# Editing a minibinder against GDP-mannose pyrophosphatase

The target was GDP-mannose pyrophosphatase, an enzyme that hydrolyses the nucleotide sugar GDP-mannose. The site covered one face of a helix, parts of nearby strands and the adjoining loops, a surface rich in charged side chains.

Target sequence: MSHAPEASGADAHLVETKLDSEAVFDGALLHVRRDTVRLPTGRTATREYVVHPGAVLIAPRLPDGRWIVERQFRYPVGRVFLEFPAGKRDPGESALDTGRRELAEEAGYVARAWTRLGVIHPVIGYSDEAIELWRADGLEHVGRRLDEDEHLDILAMSGAELLAALDRGEITDAKTVAALFFLERGGGVA

Starting binder, a helical design of 64 residues: MDEFEKNMGKLPPADRAEARALYDRAKALPKGSPERKELFRQIHLIVLRAFDPELYRRIMERRG

Predicted complex (target, then binder):
């Protein structure tokens, strides 16, 4: 993802300009850069951030109106989260194709209809990660994941169950909260 | 009915036979091994080839 500032008219006075950039950590997952930037005031500052390939979240709706969701352990937080399916984009892959591939791989479905819900940037303070949010309808089960070394559960929940879990504070994964919000605005999750 | 047939029974016969051979090889490998994971990835590509061939072609073009 490019880090060239997106400058346009009304916001030009807010733009910071990259002067220098270096890779300071390249692990199996995290790719961290440190830039020297020029602030709008003319002073310089340091910006450290994680470069991310982007991801897609899929909210898949079954014919009976229930939603496919996952329970997954998230090591940095140290607990299990309730989430909509999601995955990283492969190089050169469109967000829609990412969604189609991830839905088939993780849940074993193909979908006849795809509706874009929106995009979020979950960590704008230190990452360029963007997550495109999609609804999938017309699901056909075509092959469930057979590999037993995965540490996530696939389940189906009604919209009412999901909203109740959200109301009780049991859903705290940012992308899943955002997806539920967009779904409610677009016709209801129930 | 075994787990493969429950999950892959909708594949066309030639695709199902190919996926079965990969599945049998994968089950003979240690759980969690890179080789086993790769065989399951190939099985999922067969599923895409059968049920979403346009996506399959785009994946193969990017990898090829």
């Amino acid at each position: 993802m490019s880090h060239a500032p997106e400058a346009s008219g009304a916001d030009a006075h807010l733009v910071e300009t990259k002067l220098d950039s270096e890779a300071v950590f390249d692990g199996a997952l995290l790719h961290v850069r440190r830039d020297t930037v020029r602030l709008p005031t003319g002073r310089t500052a340091t910006r450290e951030y994680v470069v991310h390939p982007g991801a897609v979240l899929i909210a898949p709706r079954l014919p009976d109106g229930r939603w496919i969701v996952e329970r997954q352990f998230r090591y940095p937080v140290g607990r299990v989260f309730l989430e909509f399916p999601a995955g990283k984009r492969d190089p050169g892959e469109s967000a829609l194709d990412t969604g189609r591939r991830e839905l088939a791989e993780e849940a074993g479905y193909v979908a006849r209809a795809w509706t874009r819900l929106g995009v979020i940037h979950p960590v704008i303070g230190y990452s360029d990660e963007a997550i495109e949010l999609w609804r999938a309808d017309g699901l056909e089960h075509v092959g469930r994941r057979l590999d037993e070394d995965e540490h996530l559960d696939i389940l189906a929940m009604s919209g009412a169950e999901l909203l109740a879990a959200l109301d009780r504070g049991e859903i705290t994964d940012a992308k899943t909260v955002a997806a539920l919000f967009f779904l409610e605005r677009g016709g209801g999750v129930a | 009915m075994d787990e493969f047939e429950k999950n892959m029974g909708k594949l066309p016969p030639a695709d199902r036979a190919e996926a079965r051979a990969l599945y049998d090889r994968a089950k003979a490998l240690p759980k969690g091994s890179p080789e086993r994971k790769e065989l399951f990835r190939q099985i999922h590509l067969i599923v895409l080839r059968a049920f979403d061939p346009e996506l399959y072609r785009r994946i193969m073009e990017r990898r090829g």

All structures and effects described here came from a prediction model, not from measurement, and real binding may differ.

At the start, binder D52, L55, R58 and I59 lay along the target helix carrying D97, R100 and R101. Binder V47 and F51 covered target V142, while binder N7, M8, Y23 and F40 gathered around target L146. A script made each edit on the best design so far. Throughout, residues numbered up to 64 are the binder's, and those from 90 upward are the target's.

## 1. K6->E

Binder K6, in helix 1, had no lasting contact with the target. Reversing its charge left predicted affinity about the same, so the starting design stayed. The glutamate found no partner either, which probably explains why its charge mattered little.

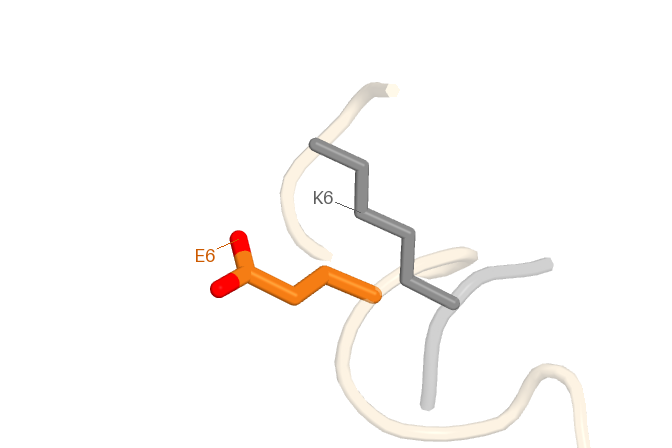
K6->E, with the old side chain in gray and the new one in orange; target residues, blue in the close-ups, are too distant to appear here. Each close-up shows one of several predicted models, with close polar atoms joined by dashes; the text goes by what most predictions agree on, which may be fewer bonds.

## 2. H44->T

H44, in binder helix 3, only grazed target A104, E105 and R144. The predicted effect of threonine was positive, and the edit was kept. T44 rested against target E105 and binder R41 gained a salt bridge to target D90, although binder N7 lost its hydrogen bond to the R144 backbone. The smaller side chain may have let helix 3 settle better against the target.

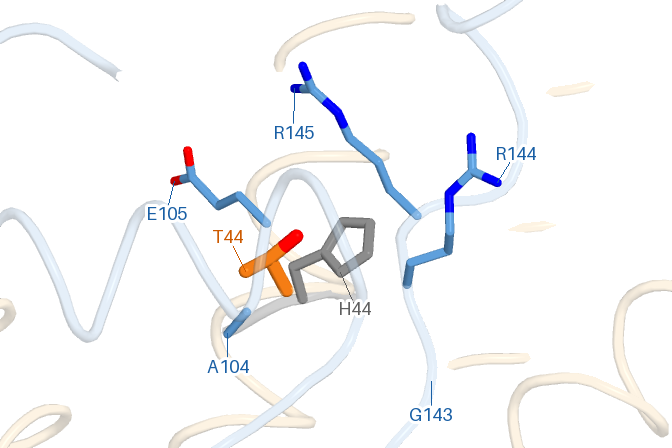
H44->T beside target A104, E105, R144 and R145.

## 3. L48->A

Binder L48, a turn further along helix 3, sat against target A104. With alanine, predicted affinity was far lower, and leucine was retained. The binder could no longer be placed reliably, so there were no new contacts to read. Trimming the leucine probably removed important hydrophobic packing.

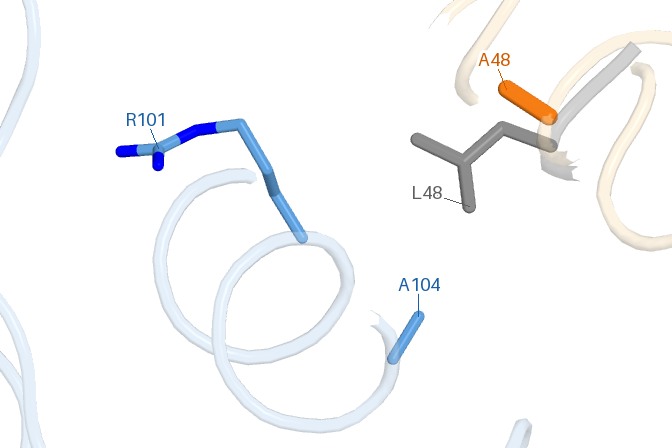
L48->A with target R101 and A104.

## 4. L48->F

The same leucine over target A104 was next exchanged for an aromatic residue. The predicted effect was strongly negative, and the edit was dropped. Again no dependable binding arrangement emerged. Since both a smaller and a bulkier hydrophobic residue fared badly, this spot seemed to select for shape.

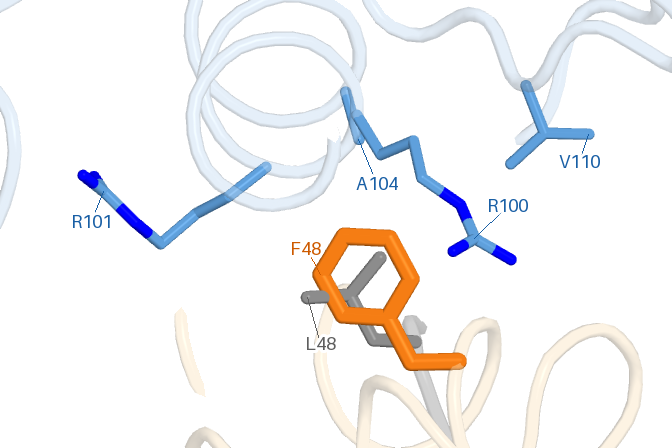
L48->F among target R100, R101, A104 and V110.

## 5. F51->H

F51, at the end of binder helix 3, leaned on target V142. Histidine made no real difference to predicted affinity, so F51 remained. H51 still covered V142, and binder K31 picked up a salt bridge to target E148. Apparently a more polar ring could supply this packing too.

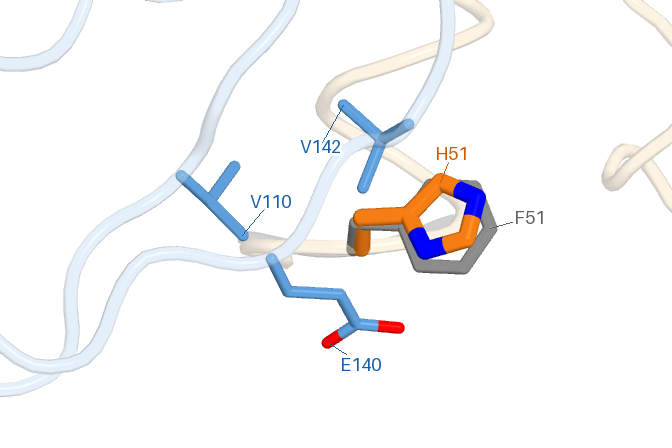
F51->H near target V110, E140 and V142.

## 6. T44->R

Binder T44, which touched target E105, was changed to arginine. Predicted affinity was lower, and threonine stayed. R44 lay against E105 without forming a salt bridge, and the bridge from binder R41 to target D90 disappeared. Together with the histidine result, this suggested that compact size mattered more here than complementary charge.

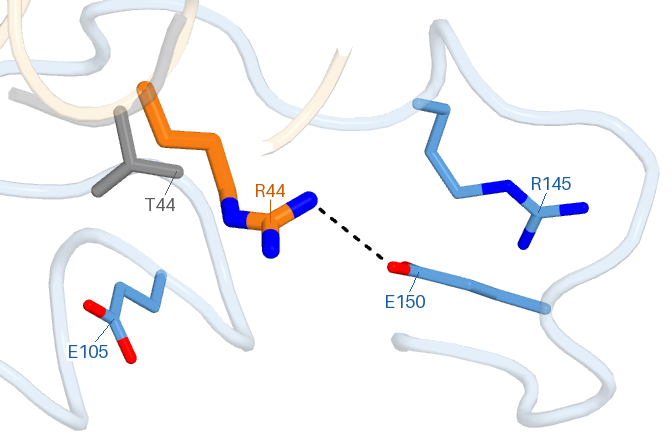
T44->R with target E105, R145 and E150.

## 7. G32->K

G32, in the binder loop before helix 3, made only glancing contact with target E148. Lysine gave higher predicted affinity and was carried forward.

The K32 backbone hydrogen-bonded to target D149, as glycine's had in the starting design. Binder N7 regained its bond to the R144 backbone and touched G143, and binder E3 reached L146, while binder R36 lost its salt bridge to D147. Replacing a flexible glycine may have steadied the loop, since the contacts showed no specific job for the lysine's charge.

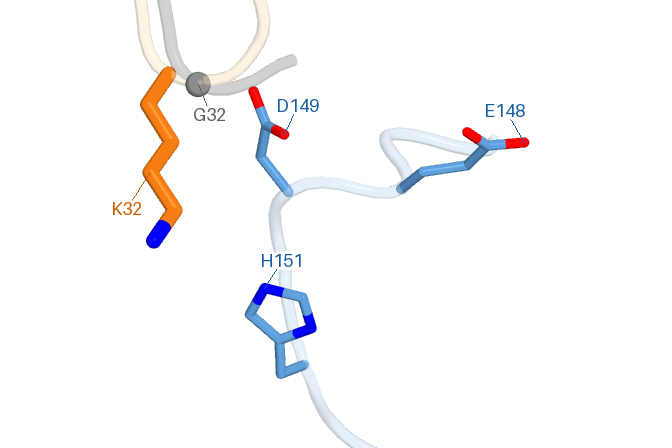
G32->K next to target E148, D149 and H151.

## 8. N7->D

N7, in binder helix 1, touched target G143, R144 and L146 and hydrogen-bonded to the R144 backbone. Aspartate had a positive predicted effect and joined the best design so far.

D7 traded those contacts for packing and a salt bridge with target R145. Binder M8 shifted from G143 onto R144 and R145, and binder K10 settled against H141 while losing a salt bridge to E140. Aspartate is close to asparagine in size, so the new charge pair was the likeliest source of the gain.

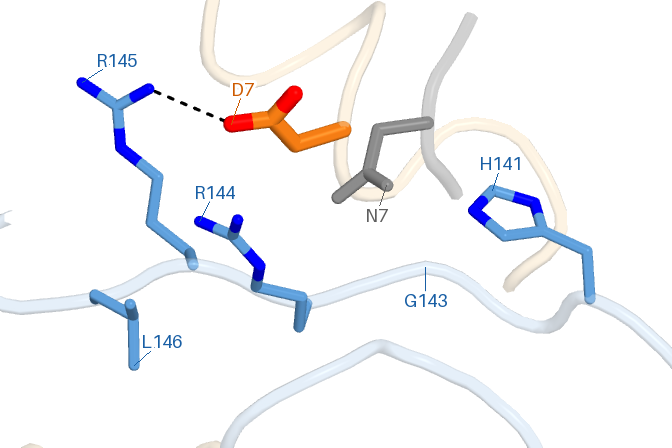
N7->D alongside target H141, G143, R144, R145 and L146.

## 9. M8->F

Binder M8, also in helix 1, now lay against target R144 and R145. The predicted effect of phenylalanine was negative, so methionine was kept. F8 contacted G143 and R144, and binder D7 moved to those same residues, giving up its salt bridge to R145. A rigid ring probably could not follow this target loop as flexible methionine did.

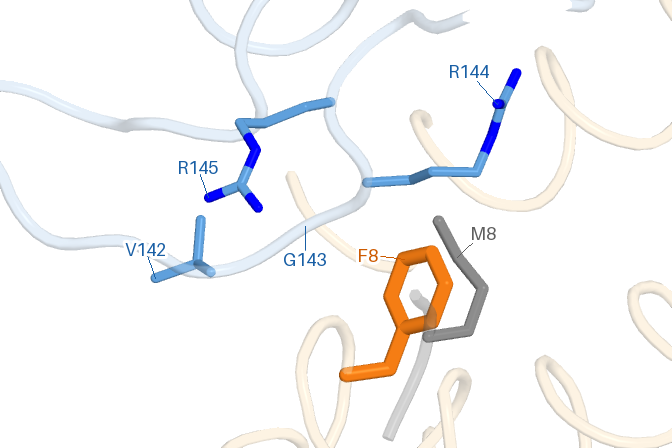
M8->F by target V142, G143, R144 and R145.

## 10. K10->A

K10, in the loop after binder helix 1, touched target H141 and hydrogen-bonded to both its backbone and its side chain. Predicted affinity hardly moved with alanine, and the edit was not adopted. A10 rested on target V142 instead. The lost bonds may have been worth little in competition with water, or the new packing may have offset them.

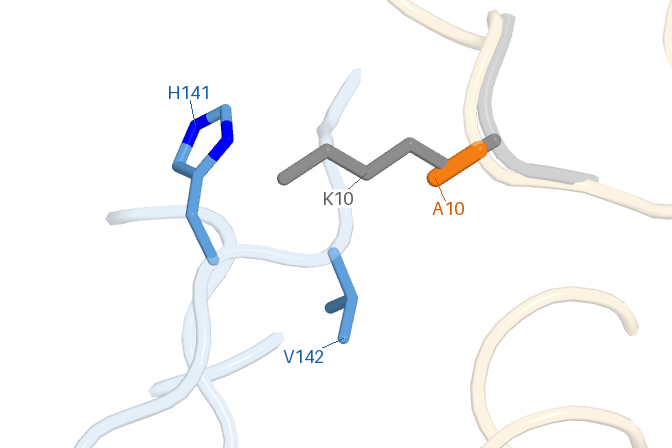
K10->A with target H141 and V142.

## 11. L55->Y

L55, in binder helix 4, nestled among target D97, R100 and R101. Tyrosine brought much lower predicted affinity and was discarded. The modelled complex was too uncertain to interpret. Leucine plausibly fitted between the nonpolar stems of these charged side chains, where a long ring with a hydroxyl would not.

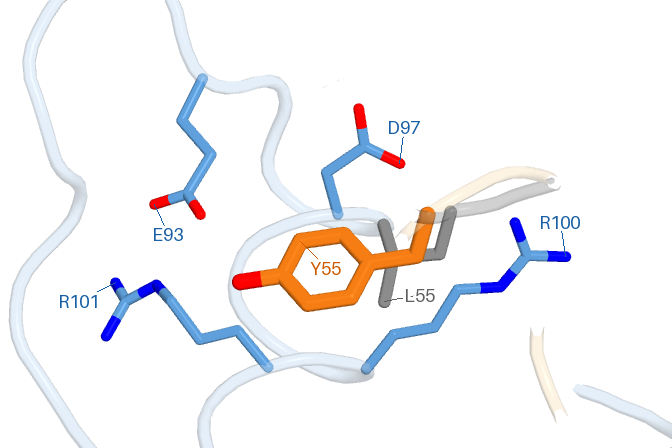
L55->Y facing target E93, D97, R100 and R101.

## 12. I59->E

Binder I59, one turn along helix 4, was in contact with target R101. Predicted affinity was higher with glutamate, and this became the best design so far.

E59 touched target E93 and sat close to the negative charges of D90, E93 and D97, which would normally be unfavorable. However, binder R62 gained a salt bridge to D90 and a hydrogen bond to the P91 backbone. The glutamate's own contacts did not explain the gain, but it may have helped position R62.

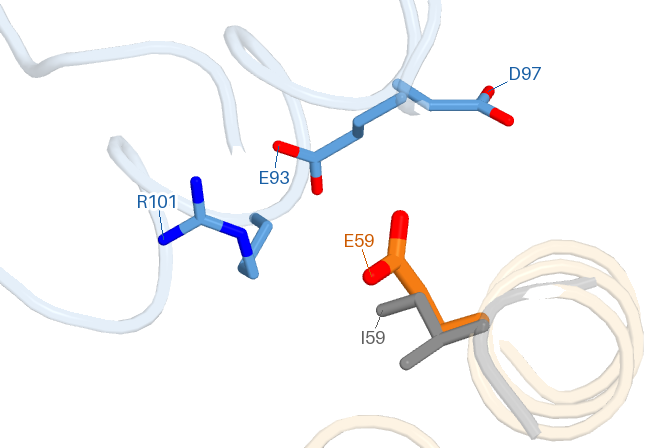
I59->E near target E93, D97 and R101.

## 13. K31->L

Binder loop residue K31 lay against target E148 and formed a salt bridge with it. The predicted effect of leucine was neutral, and lysine remained. L31 only brushed D147 and E148, suggesting that the bridge had contributed little, as is common for exposed ion pairs.

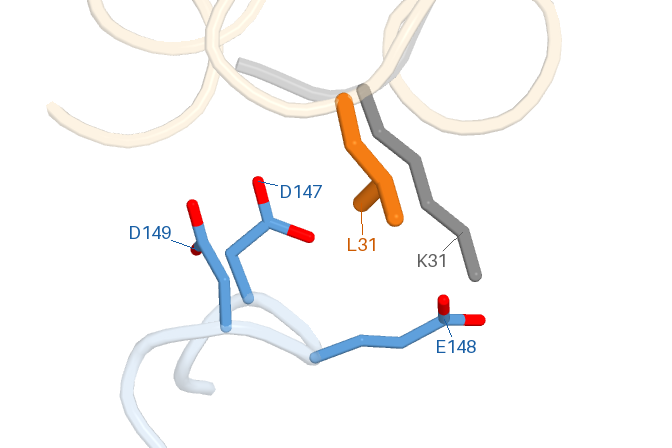
K31->L beside target D147, E148 and D149.

## 14. I46->V

I46, in binder helix 3, made no consistent contact with the target. Valine left predicted affinity essentially unchanged and was not taken forward. It also stayed clear of the target, and the fold presumably tolerated the slightly shorter side chain.

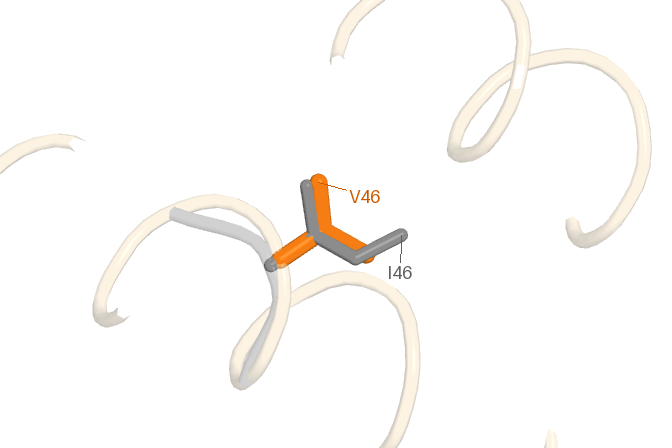
I46->V, with no target residue near enough to show.

## 15. K32->S

By this point, binder K32 only skimmed target D149. Serine had no appreciable predicted effect, so K32 stayed. S32 made no stable target contact, supporting the idea that lysine's charge and length were not needed in this loop.

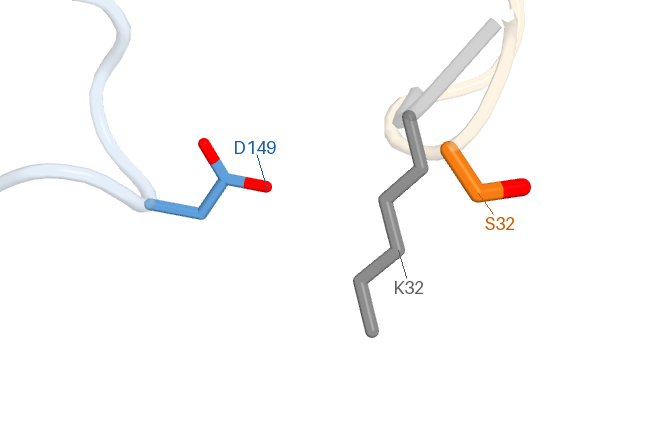
K32->S with target D149.

## 16. M8->Y

Binder M8, still against target R144 and R145, was replaced with tyrosine. The predicted effect was large and negative, and the edit was rejected. Y8 contacted G143 and R144 and hydrogen-bonded to the R144 backbone. Meanwhile, binder Y23 lost its packing and hydrogen bond with R145, and binder K10 lost a hydrogen bond to H141. Like phenylalanine, tyrosine appeared to disturb the arrangement around R145.

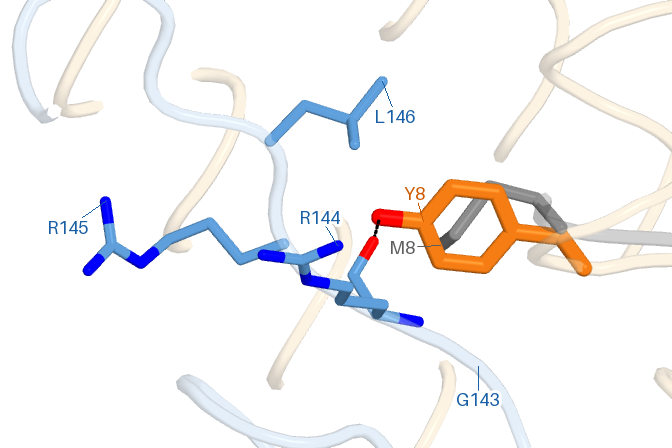
M8->Y alongside target G143, R144, R145 and L146.

## 17. K31->H

Binder K31, salt-bridged to target E148, was changed to histidine. Predicted affinity came out about level, and the best design so far stood. H31 touched E148 and D149 and hydrogen-bonded to D149, which also gained a salt bridge from binder R36. These looked like exchanges among polar contacts of modest value.

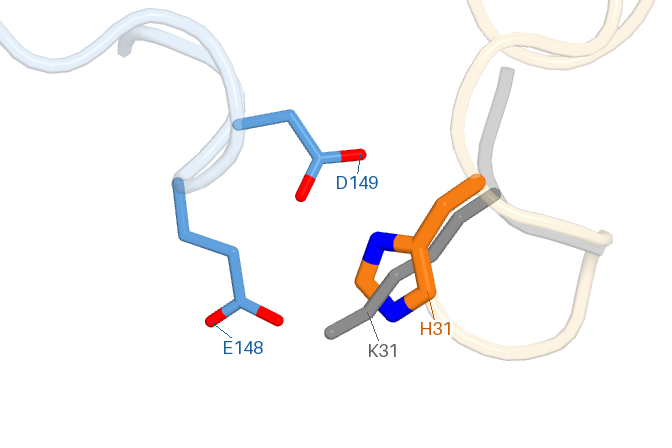
K31->H next to target E148 and D149.

## The final design

The best design overall came from trial 12 and carried N7->D/G32->K/H44->T/I59->E. Its predicted affinity was far higher than that of the starting binder, and its interface was modelled with confidence.

Final sequence: MDEFEKDMGKLPPADRAEARALYDRAKALPKKSPERKELFRQITLIVLRAFDPELYRREMERRG

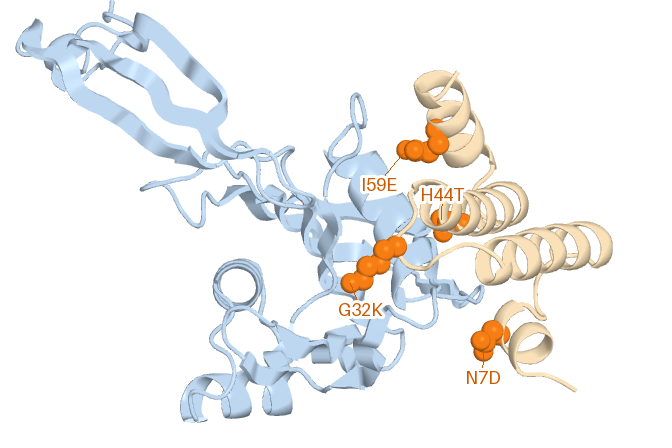
The final complex, with the target in pale blue, the binder in pale orange and the side chains that differ from the start as orange spheres.

## What this target wants from a binder

Against the target helix, the predictions favored closely fitted side chains: leucine at binder position 48 by A104, leucine at 55 among D97, R100 and R101, and compact threonine at 44 against E105. Salt bridges surrounded them, from binder R41, D52, R58 and R62, though those positions were never edited. Glutamate was preferred to isoleucine at 59, perhaps through its effect on R62.

Along the target loop, the predictions favored aspartate at binder position 7 and flexible methionine at 8, which enclosed target R145 together with binder F4 and Y23. Binder F40 covered target L146, and V47 and F51 covered V142, with histidine also tolerated at 51. Lysine did better than glycine at 32, and serine later served about as well. Positions 6, 10, 31 and 46 were indifferent to the edits tried.

The changes to avoid, by these predictions, were aromatic rings at 8, 48 and 55, alanine at 48, and large side chains at 44, even when their charge seemed to match the target.